User: The target is a universal stress protein from Actinomycetes, and the binder is a 67-residue minibinder. Where do they meet?

Target: MTTVPRVTPRTGTTGPPGPVVAGLVNDGSAVGVARAAVREAIRLGTTVHFVQVMSHTLSEADLADADRATFSAALRALRGHPRTPSTFELVRGDPQEVLVERSRGAAVLVIGEDASTPSASVADYCLRHARCAVETVAAR

Starting binder: QNSLKRPLFIEDEEEAFELFDMASEVVKLLEKGDEEARREVRKLLKEIYERFPDYEVTVEGPEEDLQ

Modelled complex:
């Protein structure tokens, strides 16, 4: 069991909450991340902003399949929640840097915990550098 | 940073995947960045705007690559 440090959200701000940002990568965590993000957005009364970070290669059909499967996780998480406001962003880049940048103005960043072997663990990097509270989701 | 931002309304999964495939190709072409890739991006964006008018599609990148 992994303990997530408690990070206090932006204190002293009383406006409507920023979006829940869901960081989706091709590492097996996307289903759990997307589901948690939708539930958190409903709880907070805000939008879900999905950020899918694409693989860096144009090469194999397996990588294309992984990109589509990750997108499917967002679609499946929204099934049954047709009124949850959502936006989707498709980004090619370094997951660590993209997700930290997208955490600016977010109510919470939802990401996978210890997904396979991202170099230096994207979760650890986001916990250290994100500009909002971070929720990690066990990959399975 | 090459990104494509859009509202996600899920009424038709086949339509959503079709749009995703086109958007994914735009992102990949923007990474290549040569003149042929830029022409293809403009064609794809026009097709996206014409076929999926209910979706708001935003593309970030060098202005010369987009218009």
């Amino acid at each position: 069991m992994t303990t997530v440090p408690r990070v206090t959200p932006r204190t002293g701000t009383t406006g409507p909450p920023g979006p829940v940002v869901a960081g989706l990568v091709n590492d097996g965590s996307a289903v759990g991340v997307a589901r948690a993000a939708v539930r958190e957005a409903i709880r907070l009364g805000t939008t879900v902003h999905f950020v899918q970070v694409m693989s860096h290669t144009l090469s194999e059909a397996d990588l294309a399949d992984a990109d589509r499967a990750t997108f499917s996780a967002a679609l499946r998480a929204l099934r049954g929640h047709p009124r949850t406001p959502s936006t989707f962003e498709l980004v090619r880049g370094d997951p660590q840097e993209v997700l930290v940048e997208r955490s600016r103005g977010a109510a919470v960043l939802v990401i996978g915990e210890d997904a396979s072997t991202p170099s230096a663990s994207v979760a650890d990097y986001c916990l250290r550098h994100a500009r909002c509270a971070v929720e990690t989701v066990a990959a399975r | 940073q090459n990104s494509l931002k859009r509202p996600l309304f899920i009424e038709d999964e086949e339509e959503a995947f079709e749009l995703f495939d086109m958007a994914s190709e735009v992102v990949k072409l923007l990474e290549k960045g040569d003149e042929e890739a830029r022409r293809e991006v403009r064609k794809l964006l026009k097709e996206i705007y014409e076929r999926f008018p209910d979706y708001e599609v935003t593309v970030e990148g060098p202005e010369e690559d987009l218009q």

Reply: The site spans a target helix bearing F71, L75 and L78 and the neighboring strands, a hydrophobic surface bordered by charges. All structures and outcomes here are computed predictions, not measurements.

User: The first candidate is R6F, at a binder strand position with no steady target contact. Is predicted binding preserved, improved or reduced?

Reply: Greatly improved, so this becomes the reference, the design that subsequent swaps build on. The ring rests against target F71 and F88, and its backbone hydrogen-bonds to that of F88. Aromatic packing probably anchors the strand.

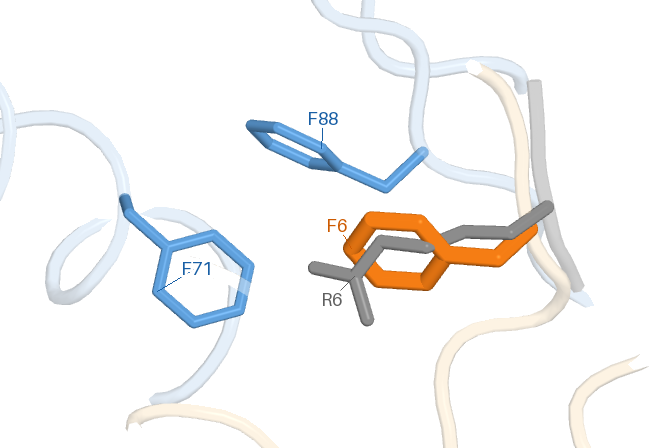
R6F beside target F71 and F88, with the old side chain gray, the new one orange and target residues blue. Only one of the repeated predictions is pictured each time, with dashes for its possible hydrogen bonds; the text follows the consensus of the predictions, so the two can differ.

User: In the binder's first helix, D21 forms a salt bridge with target R68. What is the predicted effect of D21Q?

Reply: None. Glutamine only grazes R68, suggesting the bridge is dispensable. The reference stays.

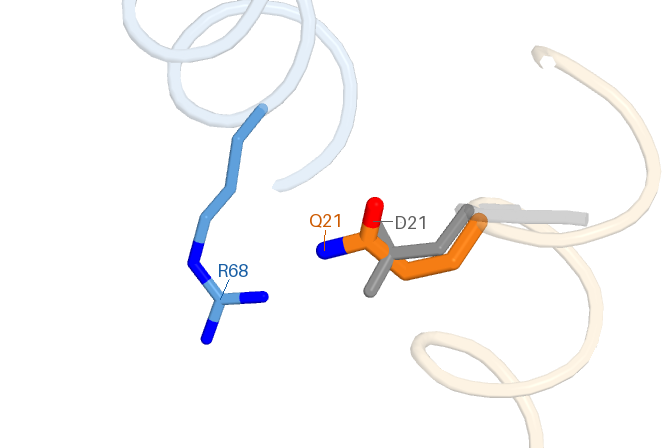
D21Q beside target R68.

User: On that helix, F17 touches target R68, F71, S72 and L75. Would F17E be expected to hold more firmly?

Reply: No, about as firmly, so it is not kept. Glutamate still meets F71 and L75, perhaps through its carbon stem.

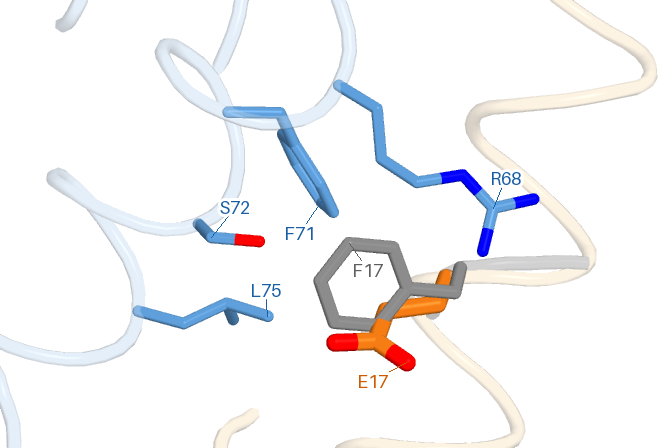
F17E with target R68, F71, S72 and L75.

User: Binder strand residue P7 brushes target S86 and T87, while helix residue S24 brushes target M54 and L90. How does predicted binding respond to P7K+S24R?

Reply: It improves, and both swaps join the reference. The lysine remains peripheral, while the arginine lies against target M54, A64 and D67 and forms salt bridges with E60 and D67. Reaching that acidic patch is the likely gain, though neither swap is tested alone.

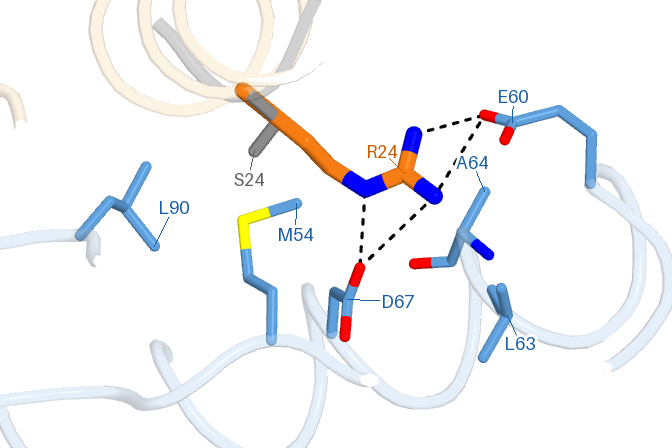
S24R with target M54, E60, A64 and D67.

User: The binder's terminal Q1 grazes target R92, and its F17 touches target F71, S72 and L75. What is the predicted effect of Q1S+F17R?

Reply: None, and the reference stands. Serine makes only glancing contacts. Arginine keeps target L75 and hydrogen-bonds to S72, possibly offsetting its closeness to the positive target R79.

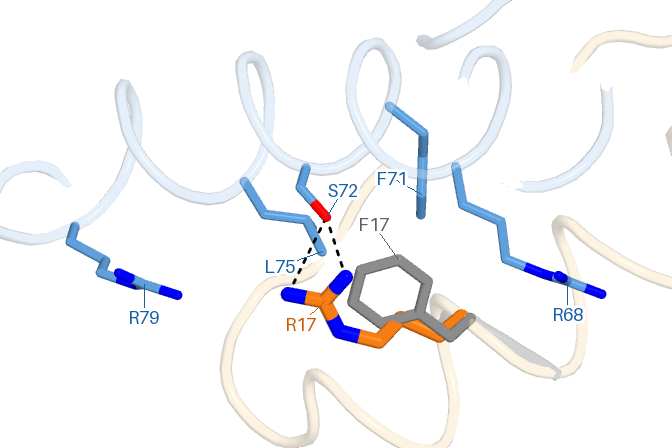
F17R with target F71, S72, L75 and R79.

User: Binder helix residue E13 touches target L75 and pairs with R79, while binder D21 pairs with target R68. Would E13T+D21E tighten the modelled hold?

Reply: No, it stays similar, and neither is kept. Threonine retains L75 and glutamate retains the R68 bridge, so the lost R79 bridge seems to matter little.

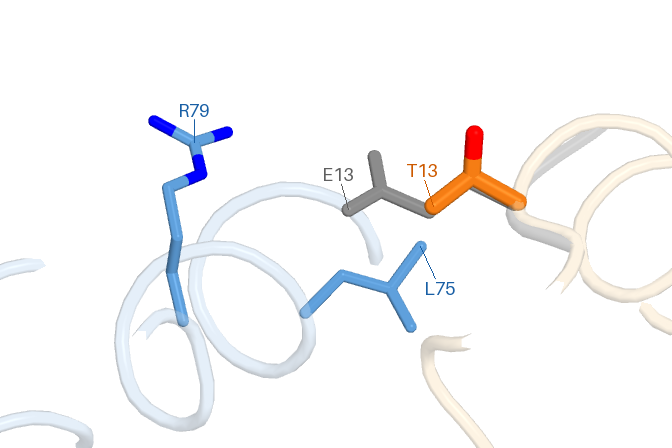
E13T beside target L75 and R79.

User: Binder K7 skims target S86 and T87. Binder helix residue E31 hydrogen-bonds to target H56 and bridges to R92. What happens to predicted binding with K7L+E31D?

Reply: It is preserved, leaving the reference unchanged. Leucine hardly engages the target, and the shorter aspartate still pairs with R92. The H56 bond disappears, apparently at little cost.

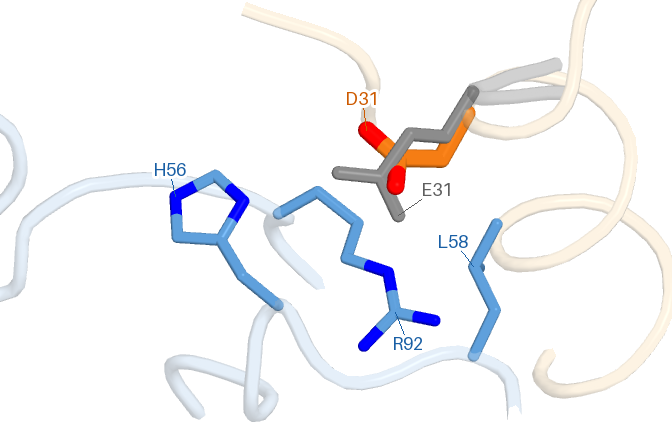
E31D with target H56, L58 and R92.

User: Binder helix residue A16 sits against target F71, and binder D21 pairs with target R68. What is the predicted consequence of A16Y+D21E?

Reply: Decline, and a large one, so both are dropped. Tyrosine touches target F71 and L75 and the R68 bridge survives, but binder L8 loses its contact with F71. Since D21E is tolerated alongside E13T, crowding by the bulky tyrosine is the likelier cause, though it is not isolated.

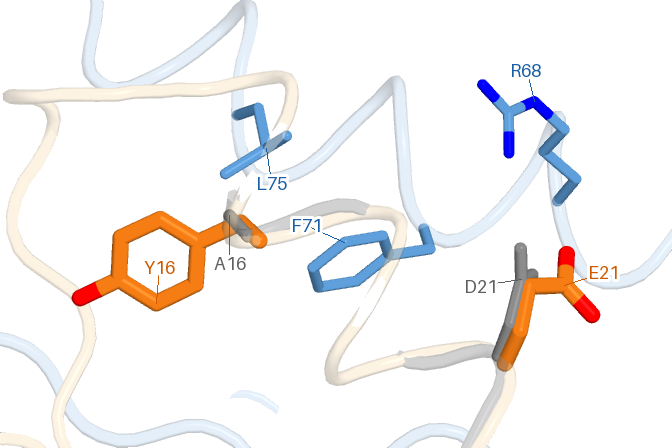
A16Y+D21E with target R68, F71 and L75.

User: Binder helix residue F20 nestles among target Q52, D67, R68, F71, F88 and L90. Is F20W predicted to grip harder?

Reply: No, about the same, so phenylalanine stays. Tryptophan hydrogen-bonds to Q52 and keeps most of the packing but loses F88, plausibly an even trade.

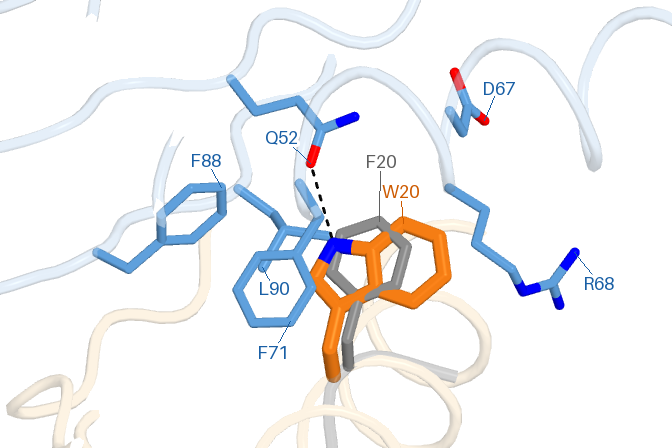
F20W among target Q52, D67, R68, F71, F88 and L90.

User: Binder strand residue L4 makes a backbone hydrogen bond with target L90, and binder loop residue I10 touches target L75, L78, R79 and P82. Does L4I+I10D preserve, improve or reduce predicted binding?

Reply: It preserves it, and the reference stands. The backbone bond persists, and aspartate meets target L78, H81 and P82. The loop position may be exposed enough to accept a charge.

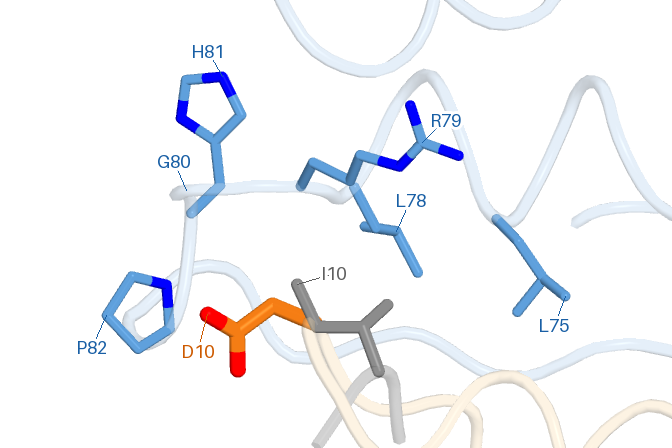
I10D with target L75, L78, R79, H81 and P82.

User: Binder F6 lies against target F71 and F88. What is predicted for F6G?

Reply: Decline. The drop is large, so F6 stays. Glycine keeps the backbone bond to F88 but loses the side-chain packing. With arginine also far behind phenylalanine, the ring appears to be what counts, although glycine may loosen the strand too.

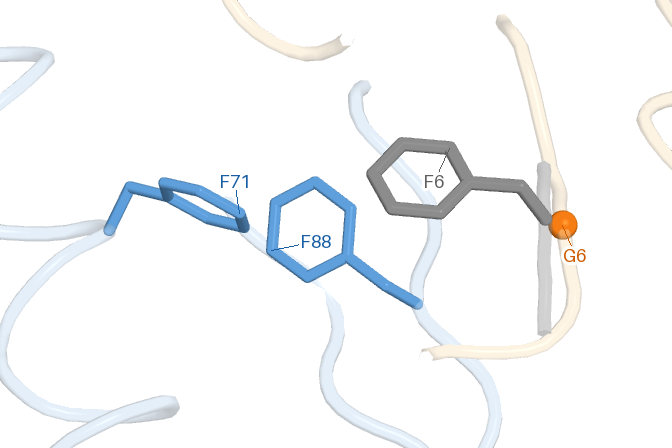
F6G beside target F71 and F88.

User: Binder E13 contacts target L75 and R79, and binder D21 contacts target R68. Would E13A+D21E be expected to bind more tightly?

Reply: No, about as tightly, and neither carries forward. Alanine has no lasting target contact, while glutamate keeps the R68 bridge. Binder position 13 again looks optional.

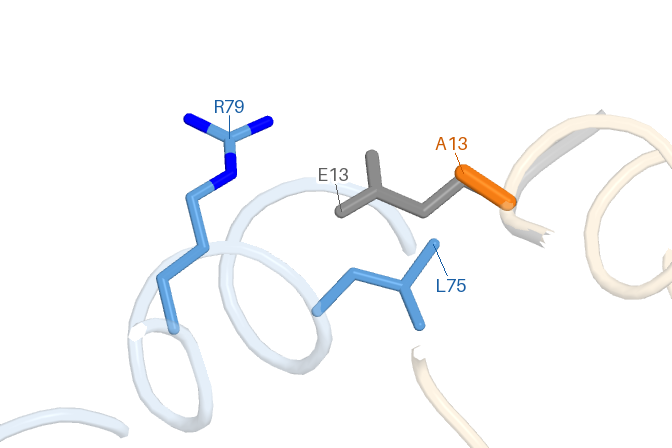
E13A beside target L75 and R79.

User: Binder loop residue L8 touches target F50, F71, L75, L78, S86 and F88. Where does L8A leave predicted binding?

Reply: Reduced, so leucine stays. Alanine retains only the packing and backbone bond with S86. It is probably too short to fill this hydrophobic hollow.

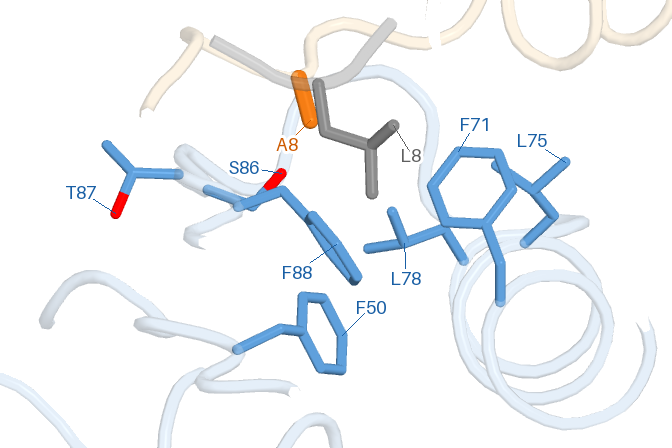
L8A among target F50, F71, L75, L78, S86 and F88.

User: Binder strand residue K5 leans on target H49 and E89. What change is predicted for K5T?

Reply: None, and the reference holds. Threonine, generally comfortable in strands, keeps E89 and gives up H49, which seems a minor contact.

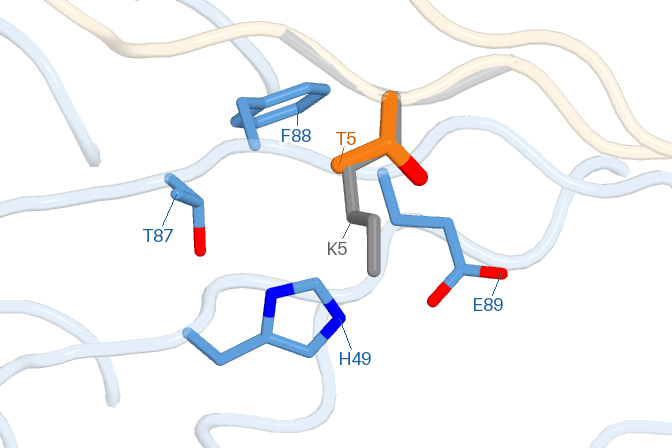
K5T with target H49 and E89.

User: Binder L4 pairs with target L90 through its backbone. Would L4F strengthen the modelled grip?

Reply: No, it is much the same, so leucine remains. Phenylalanine makes the same bond, as isoleucine does, suggesting that this position works through its main chain.

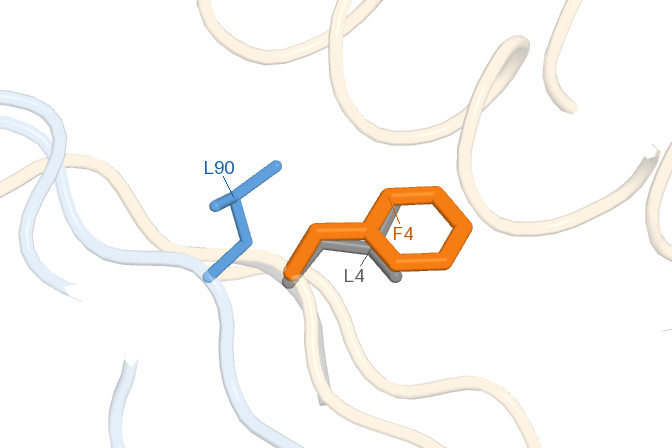
L4F beside target L90.

User: Binder helix residue K28 touches target M54 and forms a salt bridge with E60. How does predicted binding fare with K28L?

Reply: It is preserved, and the swap is not kept. Leucine rests against target M54, E60 and R92. Added packing may compensate for the bridge, and binder R24 still pairs with E60.

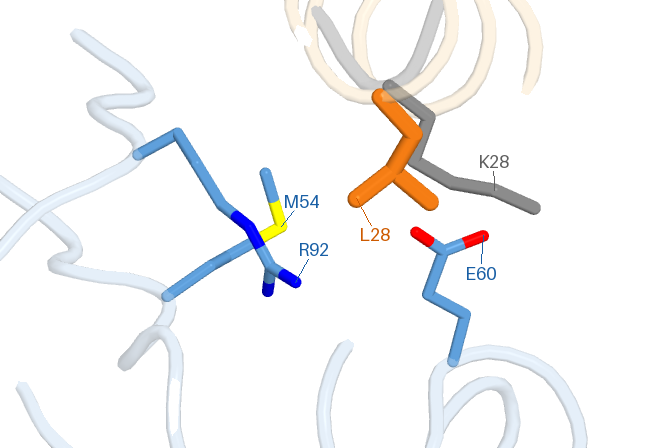
K28L with target M54, E60 and R92.

User: In the binder's loops, N2 has a backbone bond to target R92, and I10 touches target L75, L78, R79 and P82. What is the predicted effect of N2M+I10Y?

Reply: None, so the reference stays. Methionine loses the bond and only skims target V91 and R92, while tyrosine trades target P82 for R76. The contacts do not reveal whether these changes cancel or are each negligible.

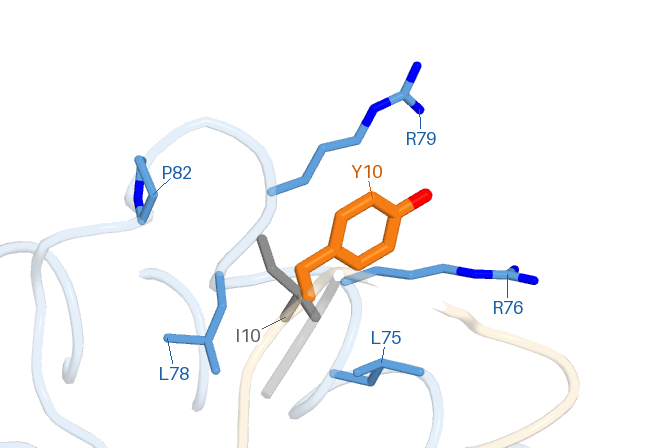
I10Y with target L75, R76, L78, R79 and P82.

User: Binder E31 hydrogen-bonds to target H56 and pairs with R92. Would E31Y be expected to hold on more firmly?

Reply: No, about as firmly, and it is not adopted. Tyrosine lies against R92 without either polar link, suggesting that neither is essential.

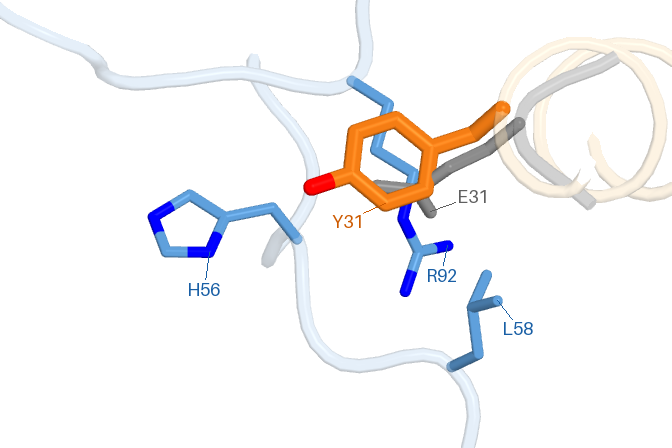
E31Y with target H56, L58 and R92.

User: Which design is best overall?

Reply: The one carrying R6F+P7K+S24R. It is predicted to bind far better than the start, with a confidently modelled interface.

Final binder: QNSLKFKLFIEDEEEAFELFDMAREVVKLLEKGDEEARREVRKLLKEIYERFPDYEVTVEGPEEDLQ

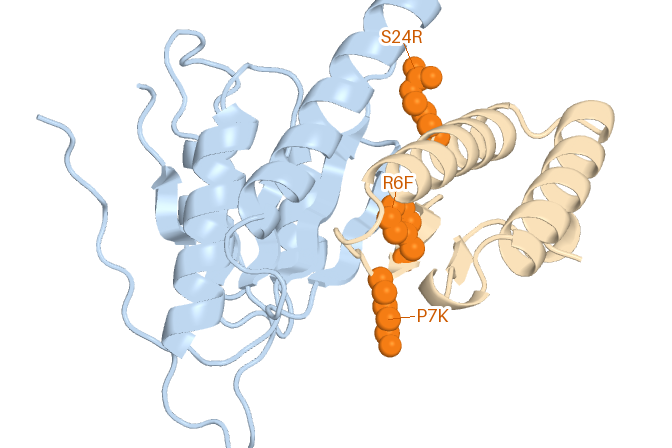
The final complex, with the target pale blue, the binder pale orange and the side chains changed by R6F+P7K+S24R as orange spheres.

User: What does this target want from a binder?

Reply: The predictions favor hydrophobic packing around target F71 and F88, from an aromatic ring at binder position 6 and a leucine-sized side chain at 8. Binder position 20 covers the same patch with either phenylalanine or tryptophan, and the binder's strand pairs backbone to backbone along target S86 to R92. Arginine at binder position 24, facing target E60 and D67, also looks favorable, though that evidence comes paired with P7K.

Binder positions 4, 5, 10, 13, 17, 21, 28 and 31 tolerate substitutions without predicted gain. The predictions argue against trimming the side chains at binder positions 6 and 8 and, less certainly, against a bulky residue at 16, where alanine seems to leave room for packing around target F71.